Fitting a minibinder to a response regulatory domain

A phenylalanine juts from one helix of the target, a response regulatory domain-containing protein from Bacteroidota, with a leucine beside it and a glutamate about a turn away on either side. A 75-residue minibinder lies across this helix and a neighbouring loop.

Target: MINSPQRNLVGRHILVVEDDESSAFLYGEILKATGMNMHFVSDGEQAVSYIRKNPDTDLVLMDVHLPVKDGFTATKEIKAISNQIKVIAQTAYAISVDRHEAKRAGCDGFVTKPVNPGVLIGKMSSLLE

Starting binder: QEIEEFTAEEFAAYLEVLEAILERYKRHKKGGGLKFESGNRVISDDSFRFLMAQYEYYKKELKDRFDVDLDDLRR

Folding the sequences together gives this model.
């Protein structure tokens, strides 16, 4: 973490897809230090709609257990819009089923809750190099 | 369900983020209703109580798992 790989995050665009208010605030605080431009939506349908209007989005932090349209389905649709957009899946569990589903959906990374700020920022920086 | 393995320093980093949210909430309540950035995020009293419970739970986990108080790691 001391190598400051997060410098390549400054000015980048992230979509956070999270239906839980507390988790959204947590991500807002974590991401403040990165210098990224943040946008928040609360379900997979909103996420896909946002990406259609904003295809210059660099990264999506996708809760895979969303109402309306789940995060795996949303990820597949986002990747169909642009395969260049990086998607990090997040889940409450570090279980192998979710990890396999994330890979099949096209996710570029995976994190578990409770989210480790350093691990999340490191993955984002690595994916956007 | 299994919890991802955090080091003591990683727990402390997570707890520091929760503390920042709690301090912002205190300031927000004093200054009236503030909205955070795009995305229409506003913290409710229920979410605040949940984050307080998380903070206390994981502070206890840090002590129980590593025998370290958060204050010992912050300085």
């Amino acid at each position: 973490m001391i190598n400051s790989p997060q410098r390549n995050l400054v000015g980048r665009h992230i979509l956070v897809v999270e239906d839980d208010e507390s988790s959204a605030f947590l991500y807002g605080e974590i991401l403040k230090a990165t210098g990224m431009n943040m946008h928040f939506v609360s379900d997979g349908e909103q996420a896909v709609s946002y990406i259609r209007k904003n295809p210059d989005t660099d990264l999506v932090l996708m809760d895979v257990h969303l109402p309306v349209k789940d995060g795996f389905t949303a990820t597949k649709e986002i990747k169909a819009i642009s395969n260049q957009i990086k998607v990090i899946a997040q889940t409450a569990y570090a279980i192998s089923v979710d990890r396999h589903e994330a890979k099949r959906a096209g996710c570029d990374g995976f994190v578990t809750k409770p989210v480790n700020p350093g691990v999340l920022i490191g993955k984002m920086s690595s994916l956007l190099e | 369900q299994e919890i991802e393995e955090f080091t003591a320093e990683e727990f402390a980093a997570y707890l520091e983020v929760l503390e920042a949210i709690l301090e912002r909430y205190k300031r927000h309540k004093k200054g009236g209703g503030l909205k955070f950035e795009s995305g229409n995020r506003v913290i409710s009293d229920d979410s605040f109580r949940f984050l307080m419970a998380q903070y206390e739970y994981y502070k206890k986990e840090l002590k129980d798992r590593f025998d370290v108080d958060l204050d010992d790691l912050r300085r």

All structures and effects here come from comparing computed models, and none is measured. Mutations are always in the binder, and each candidate is built on the best design so far, the template.

We begin with F50→E, in the binder's second helix, where the ring rests on target S22. Once it is introduced, the predicted interaction persists about unaltered, so the template stays. The candidate has no dependable pose, which leaves the glutamate's role unclear.

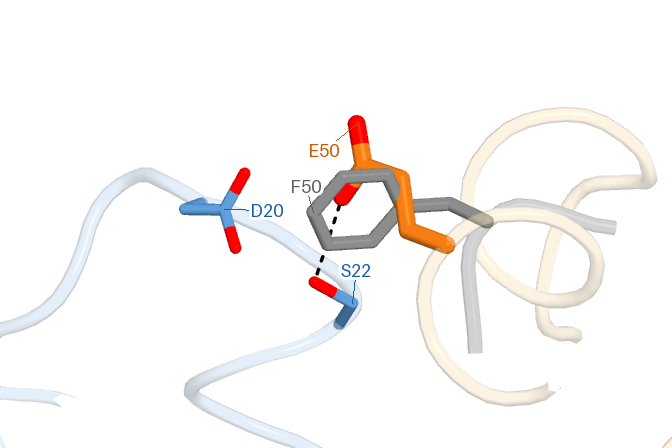
F50→E near target D20 and S22, with the old side chain gray, the new one orange and target residues blue. These views use one predicted model apiece and draw its polar contacts as dashes; the discussion ignores those that don't recur across predictions.

Next come I21→N and S44→Y. I21, in the first helix, lies against target F25, L26 and E29, while loop residue S44 hydrogen-bonds to target E21. Introducing the pair lowers predicted affinity. The pose is uncertain, but a polar amide probably suits that greasy patch poorly, and tyrosine may not reproduce serine's short-range bond.

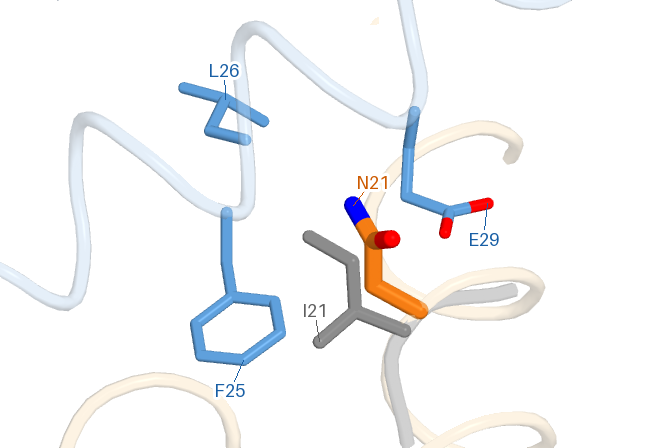
I21→N laid onto the template's pose, with target F25, L26 and E29.

E4→Y, S38→Y and I43→H all fall in loops. E4 hydrogen-bonds to target T112, S38 grazes target M38, and I43 leans on target F25. The trio is likely a setback for binding. No reliable pose emerges, though a more polar neighbour for target F25 is one possible cost.

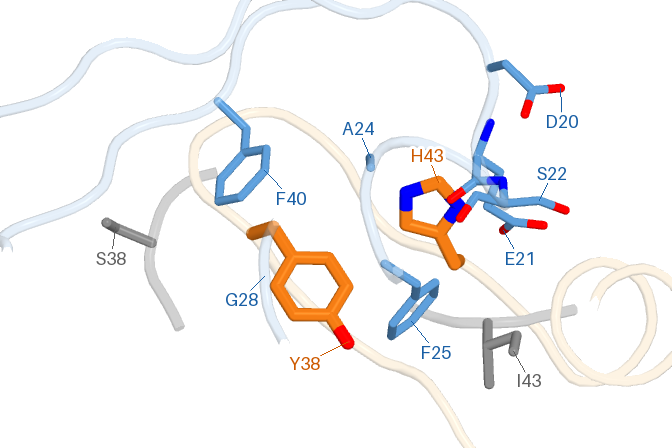
S38→Y and I43→H laid onto the template's pose, with target residues including E21, F25 and F40.

Now take E2→P, R24→K and I43→M. E2 only brushes target A94, R24 forms a salt bridge with target E29 close to the like-charged target K32, and I43 sits on target F25. As far as predicted binding goes, the set is highly beneficial and becomes the template. K24 and M43 keep their predecessors' partners, and P2 grazes target T112. The new contacts are at the binder's N-terminus, where Q1 hydrogen-bonds to target T112 and N116 and I3 settles on target P114. Proline may stiffen that segment helpfully, but no mutation is tested alone.

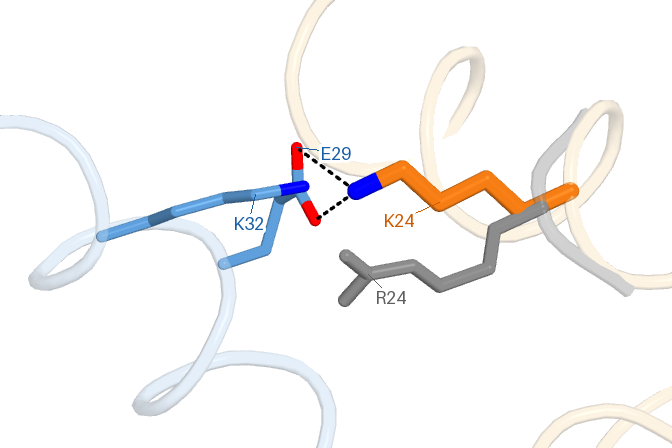
R24→K with target E29 and K32.

V17→Q alters a first-helix valine nestled against target L26, E29 and I30. Next to the template, this candidate is predicted to bind far worse. It cannot be placed with confidence; presumably a longer, polar side chain fits badly where a compact hydrocarbon meets leucine and isoleucine.

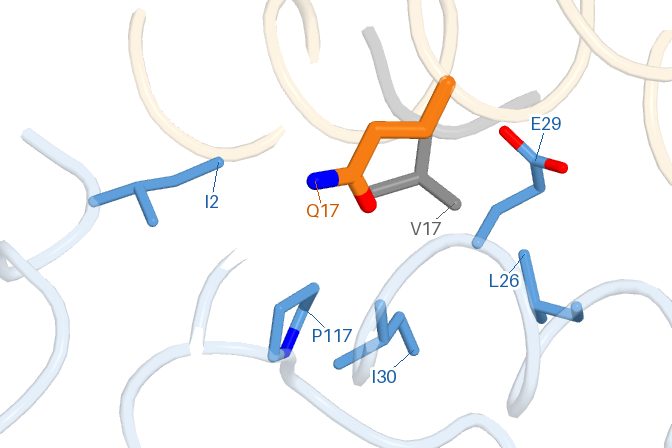
V17→Q with target residues including L26, E29 and I30.

E37→A and R41→M change loop residues with only glancing contacts, E37 with target G28, M38 and F40, and R41 with target E21. If both are made, binding is likely to be poorer. M41 reaches target F25, but A37 has no stable partner, binder L34 leaves target F25, and binder F36 leaves target A24 and F40. The loop seems to give up more than it gains.

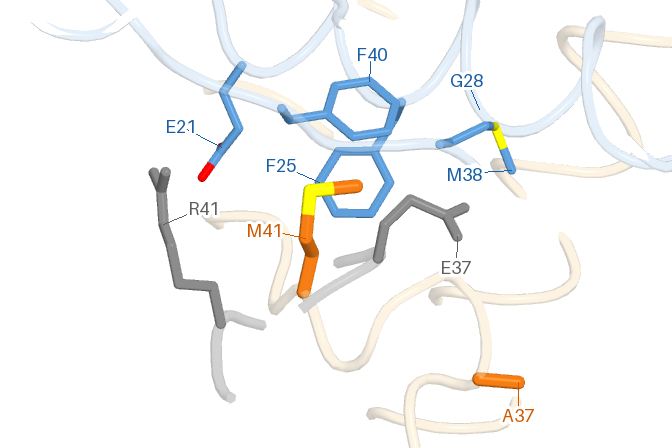
R41→M and E37→A with target residues including E21, F25, M38 and F40.

Another candidate combines F6→H, S47→Y and Y58→L. F6 rests on target N116, S47 in the second helix hydrogen-bonds to target E21, and Y58 skims target P114. Once these are introduced, the modelled interaction weakens sharply. The pose is unresolved, though tyrosine may well be too large for the serine's place.

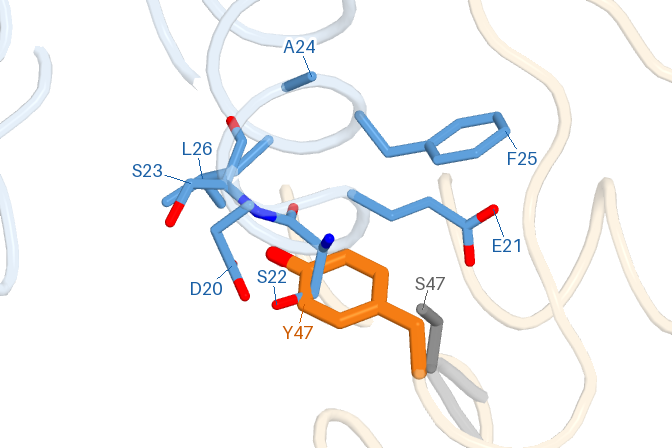
S47→Y laid onto the template's pose, with target residues including E21, S22 and F25.

K24→L, E37→D and L51→A replace the lysine paired with target E29, the glutamate skirting target M38, and a second-helix leucine on target S22. Introducing them greatly lowers predicted affinity. There is no trustworthy pose, but leucine cannot form a salt bridge and alanine offers less surface, so either could contribute.

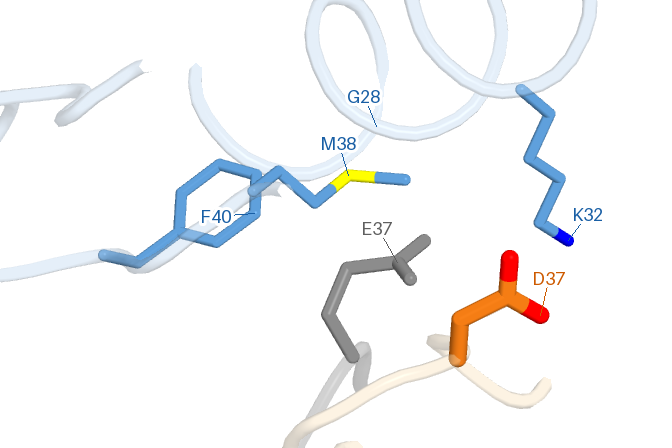
E37→D with target G28, K32, M38 and F40.

Consider E10→A with F36→W. E10, in the first helix, hydrogen-bonds to target N116, and loop residue F36 contacts target A24, F25 and F40. For binding, the pair is likely a wash, and the template stands. A10 hardly reaches target N116, and W36 retains only target F25. These thinner contacts do not explain the unchanged outcome.

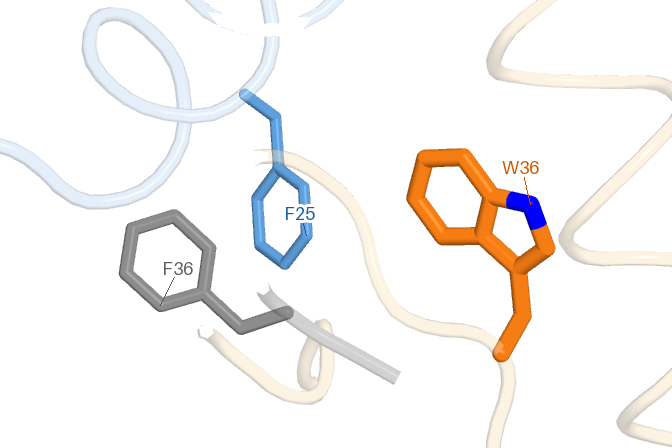
F36→W beside target F25, with the old binder laid onto the new pose.

Q1→L, Y14→R and M43→F touch three parts of the interface. Q1 bonds to target T112 and N116, Y14 in the first helix spans target L26, P114 and P117, and M43 meets target F25. As far as predicted binding goes, the combination is severely detrimental. Without a firm pose I can only suspect that a charge among those prolines and leucine is costly, as may be losing glutamine's amide.

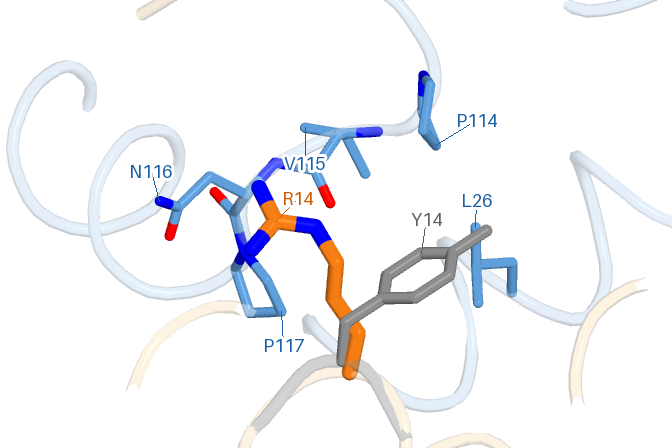
Y14→R laid onto the template's pose, with target residues including L26, P114 and P117.

F36→W returns, now with F6→I, replacing the rings on target A24, F25 and F40 and on target N116, respectively. Next to the template, this candidate is expected to bind much worse. Its pose is doubtful. Since W36 was tolerated alongside A10, suspicion falls on I6, whose branched shape may be a poor substitute for a flat ring.

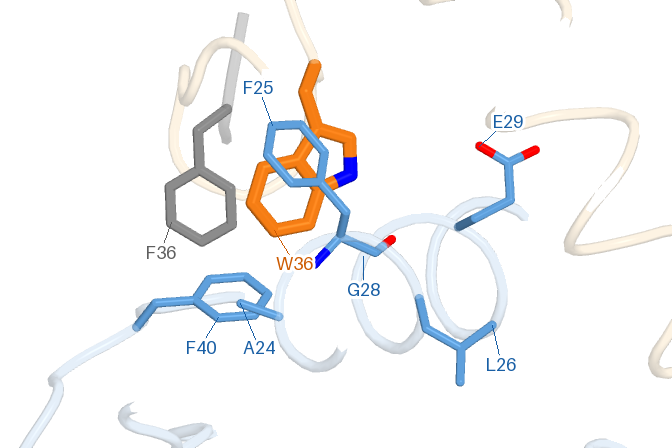
F36→W laid onto the template's pose, with target residues including A24, F25 and F40.

I3→R and F6→M change the N-terminal residues lying on target P114 and N116, respectively. If they are made, binding is likely to be far poorer. M6 still meets target N116, but R3 merely skims target Y93, T112 and P114, and binder Q1 loses both hydrogen bonds. The terminus appears to have come loose.

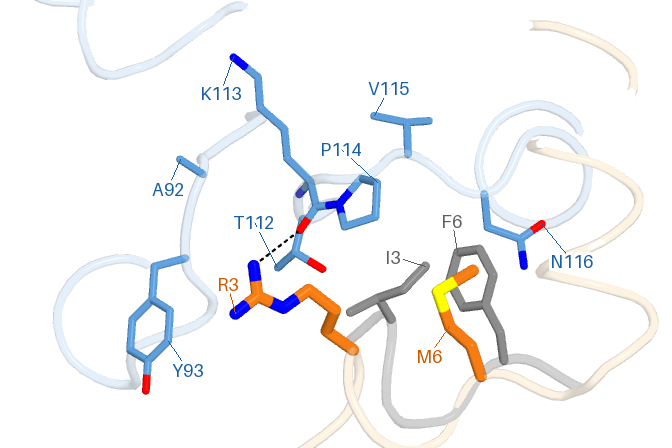
I3→R and F6→M with target residues including Y93, T112, P114 and N116.

Q1→S shortens the residue bonded to target T112 and N116, and L18→F enlarges one that grazes target L26. Once both are introduced, the predicted interaction weakens. Binder F18 and L51 now press on target L26, and binder I21 on target F25. However, S1 holds nothing steadily, binder E10 leaves target N116, and binder Y14 leaves target L26. The added ring may shift the first helix.

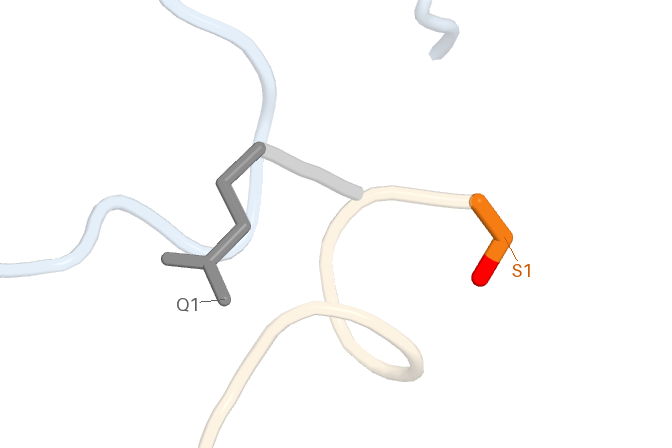
Q1→S with the old binder laid onto the new pose and no target residue near enough to draw.

Then come F6→W, at the ring on target N116, and S44→R, at the serine bonded to target E21. Introducing them raises predicted affinity, and this becomes the template. W6 covers target P114, V115 and N116, while R44 keeps the backbone hydrogen bond to target E21 and adds a salt bridge. Broader packing and charge pairing could both help, despite binder D46 now lying near that same glutamate.

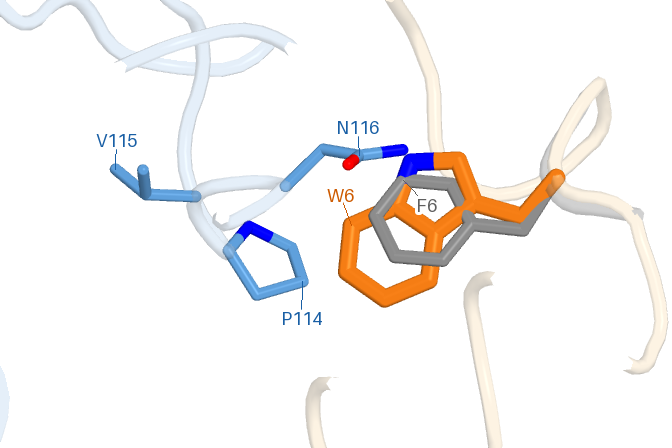
F6→W with target P114, V115 and N116.

I3→Y swaps the isoleucine on target P114 for an aromatic. It is likely neutral for binding and is not kept. Y3 lies on the same proline, which binder Y58 now also meets, so either kind of hydrophobic surface seems to serve.

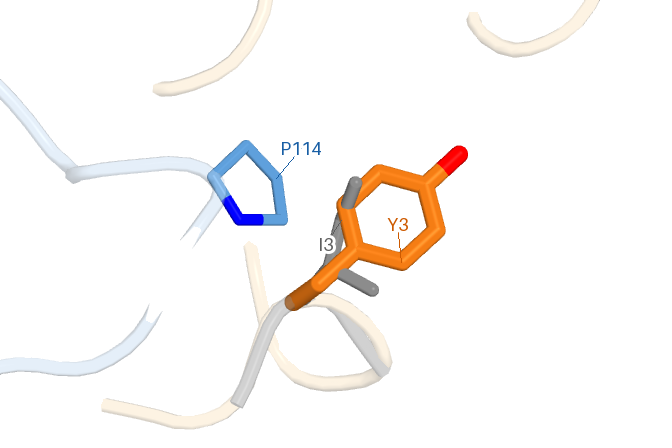
I3→Y with target P114.

L34→M, R44→N and S47→N alter a loop leucine on target F25 and two residues bonded to target E21. As far as modelled binding goes, they are detrimental. M34 and N44 find no lasting partner, and N47 only brushes target E21 and S22. Binder R41 takes up a salt bridge with target E21, apparently without making up for the losses.

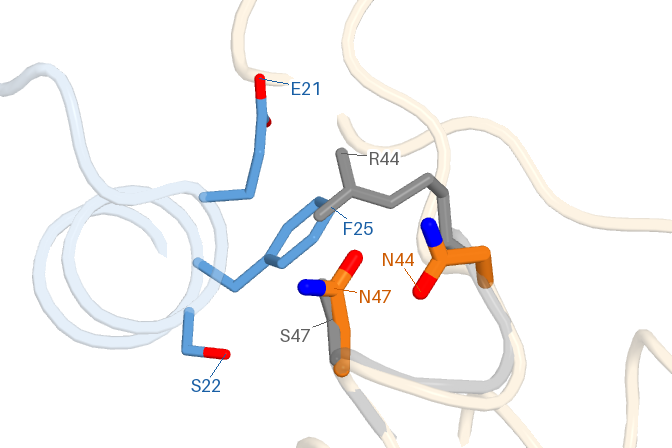
S47→N and R44→N with target E21, S22 and F25.

F36→L trims the loop residue lying on target A24, F25 and F40. Next to the template, this candidate is predicted to bind better, and it is adopted. L36 keeps all three partners, so the contacts alone do not explain the gain; leucine may simply fit between the two rings more easily.

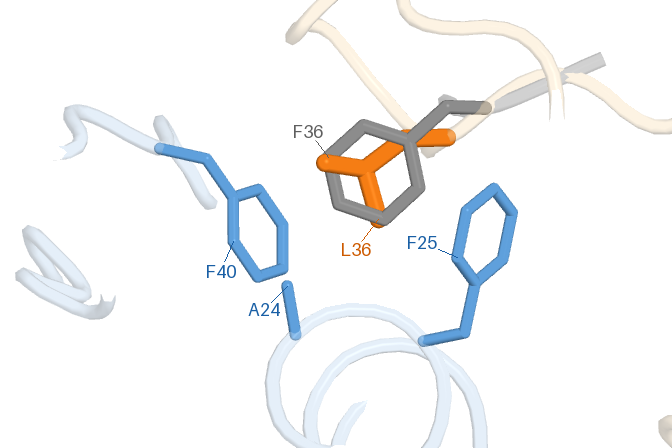
F36→L with target A24, F25 and F40.

The best design thus carries E2→P, F6→W, R24→K, F36→L, I43→M and S44→R. It is predicted to bind far better than the start, with a confidently modelled interface.

Final binder: QPIEEWTAEEFAAYLEVLEAILEKYKRHKKGGGLKLESGNRVMRDDSFRFLMAQYEYYKKELKDRFDVDLDDLRR

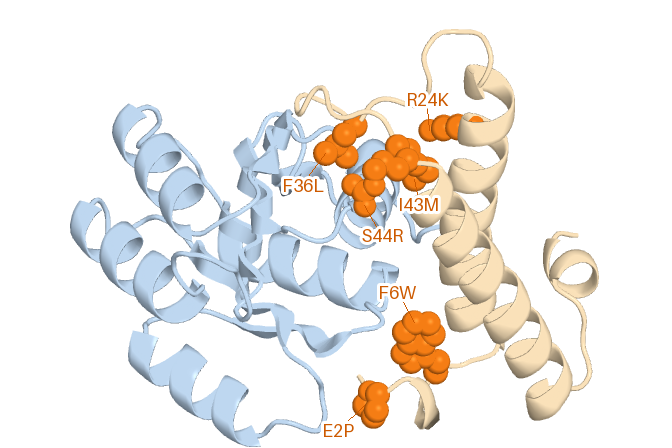
The final complex, with the target pale blue, the binder pale orange and side chains that differ from the start as orange spheres.

The predictions favor hydrophobic cover for the target's central helix: binder L34, L36 and M43 around target F25, and binder Y14, V17 and I21 along target L26. The clearest evidence, from single mutations, is for valine over glutamine at binder position 17 and leucine over phenylalanine at 36. On the target's loop from P114 to N116, they favor a broad aromatic at binder position 6, isoleucine or tyrosine at 3, and a hydrogen-bonding glutamine at 1.

The target's glutamates are best met by positive or small hydrogen-bonding side chains, with binder K24 on target E29 and binder R44 and S47 on target E21. The models suggest avoiding polar or charged replacements on the hydrophobic patch, extra bulk at binder position 47, and changes that detach the binder's N-terminus, though most of these lessons rest on mutations made together.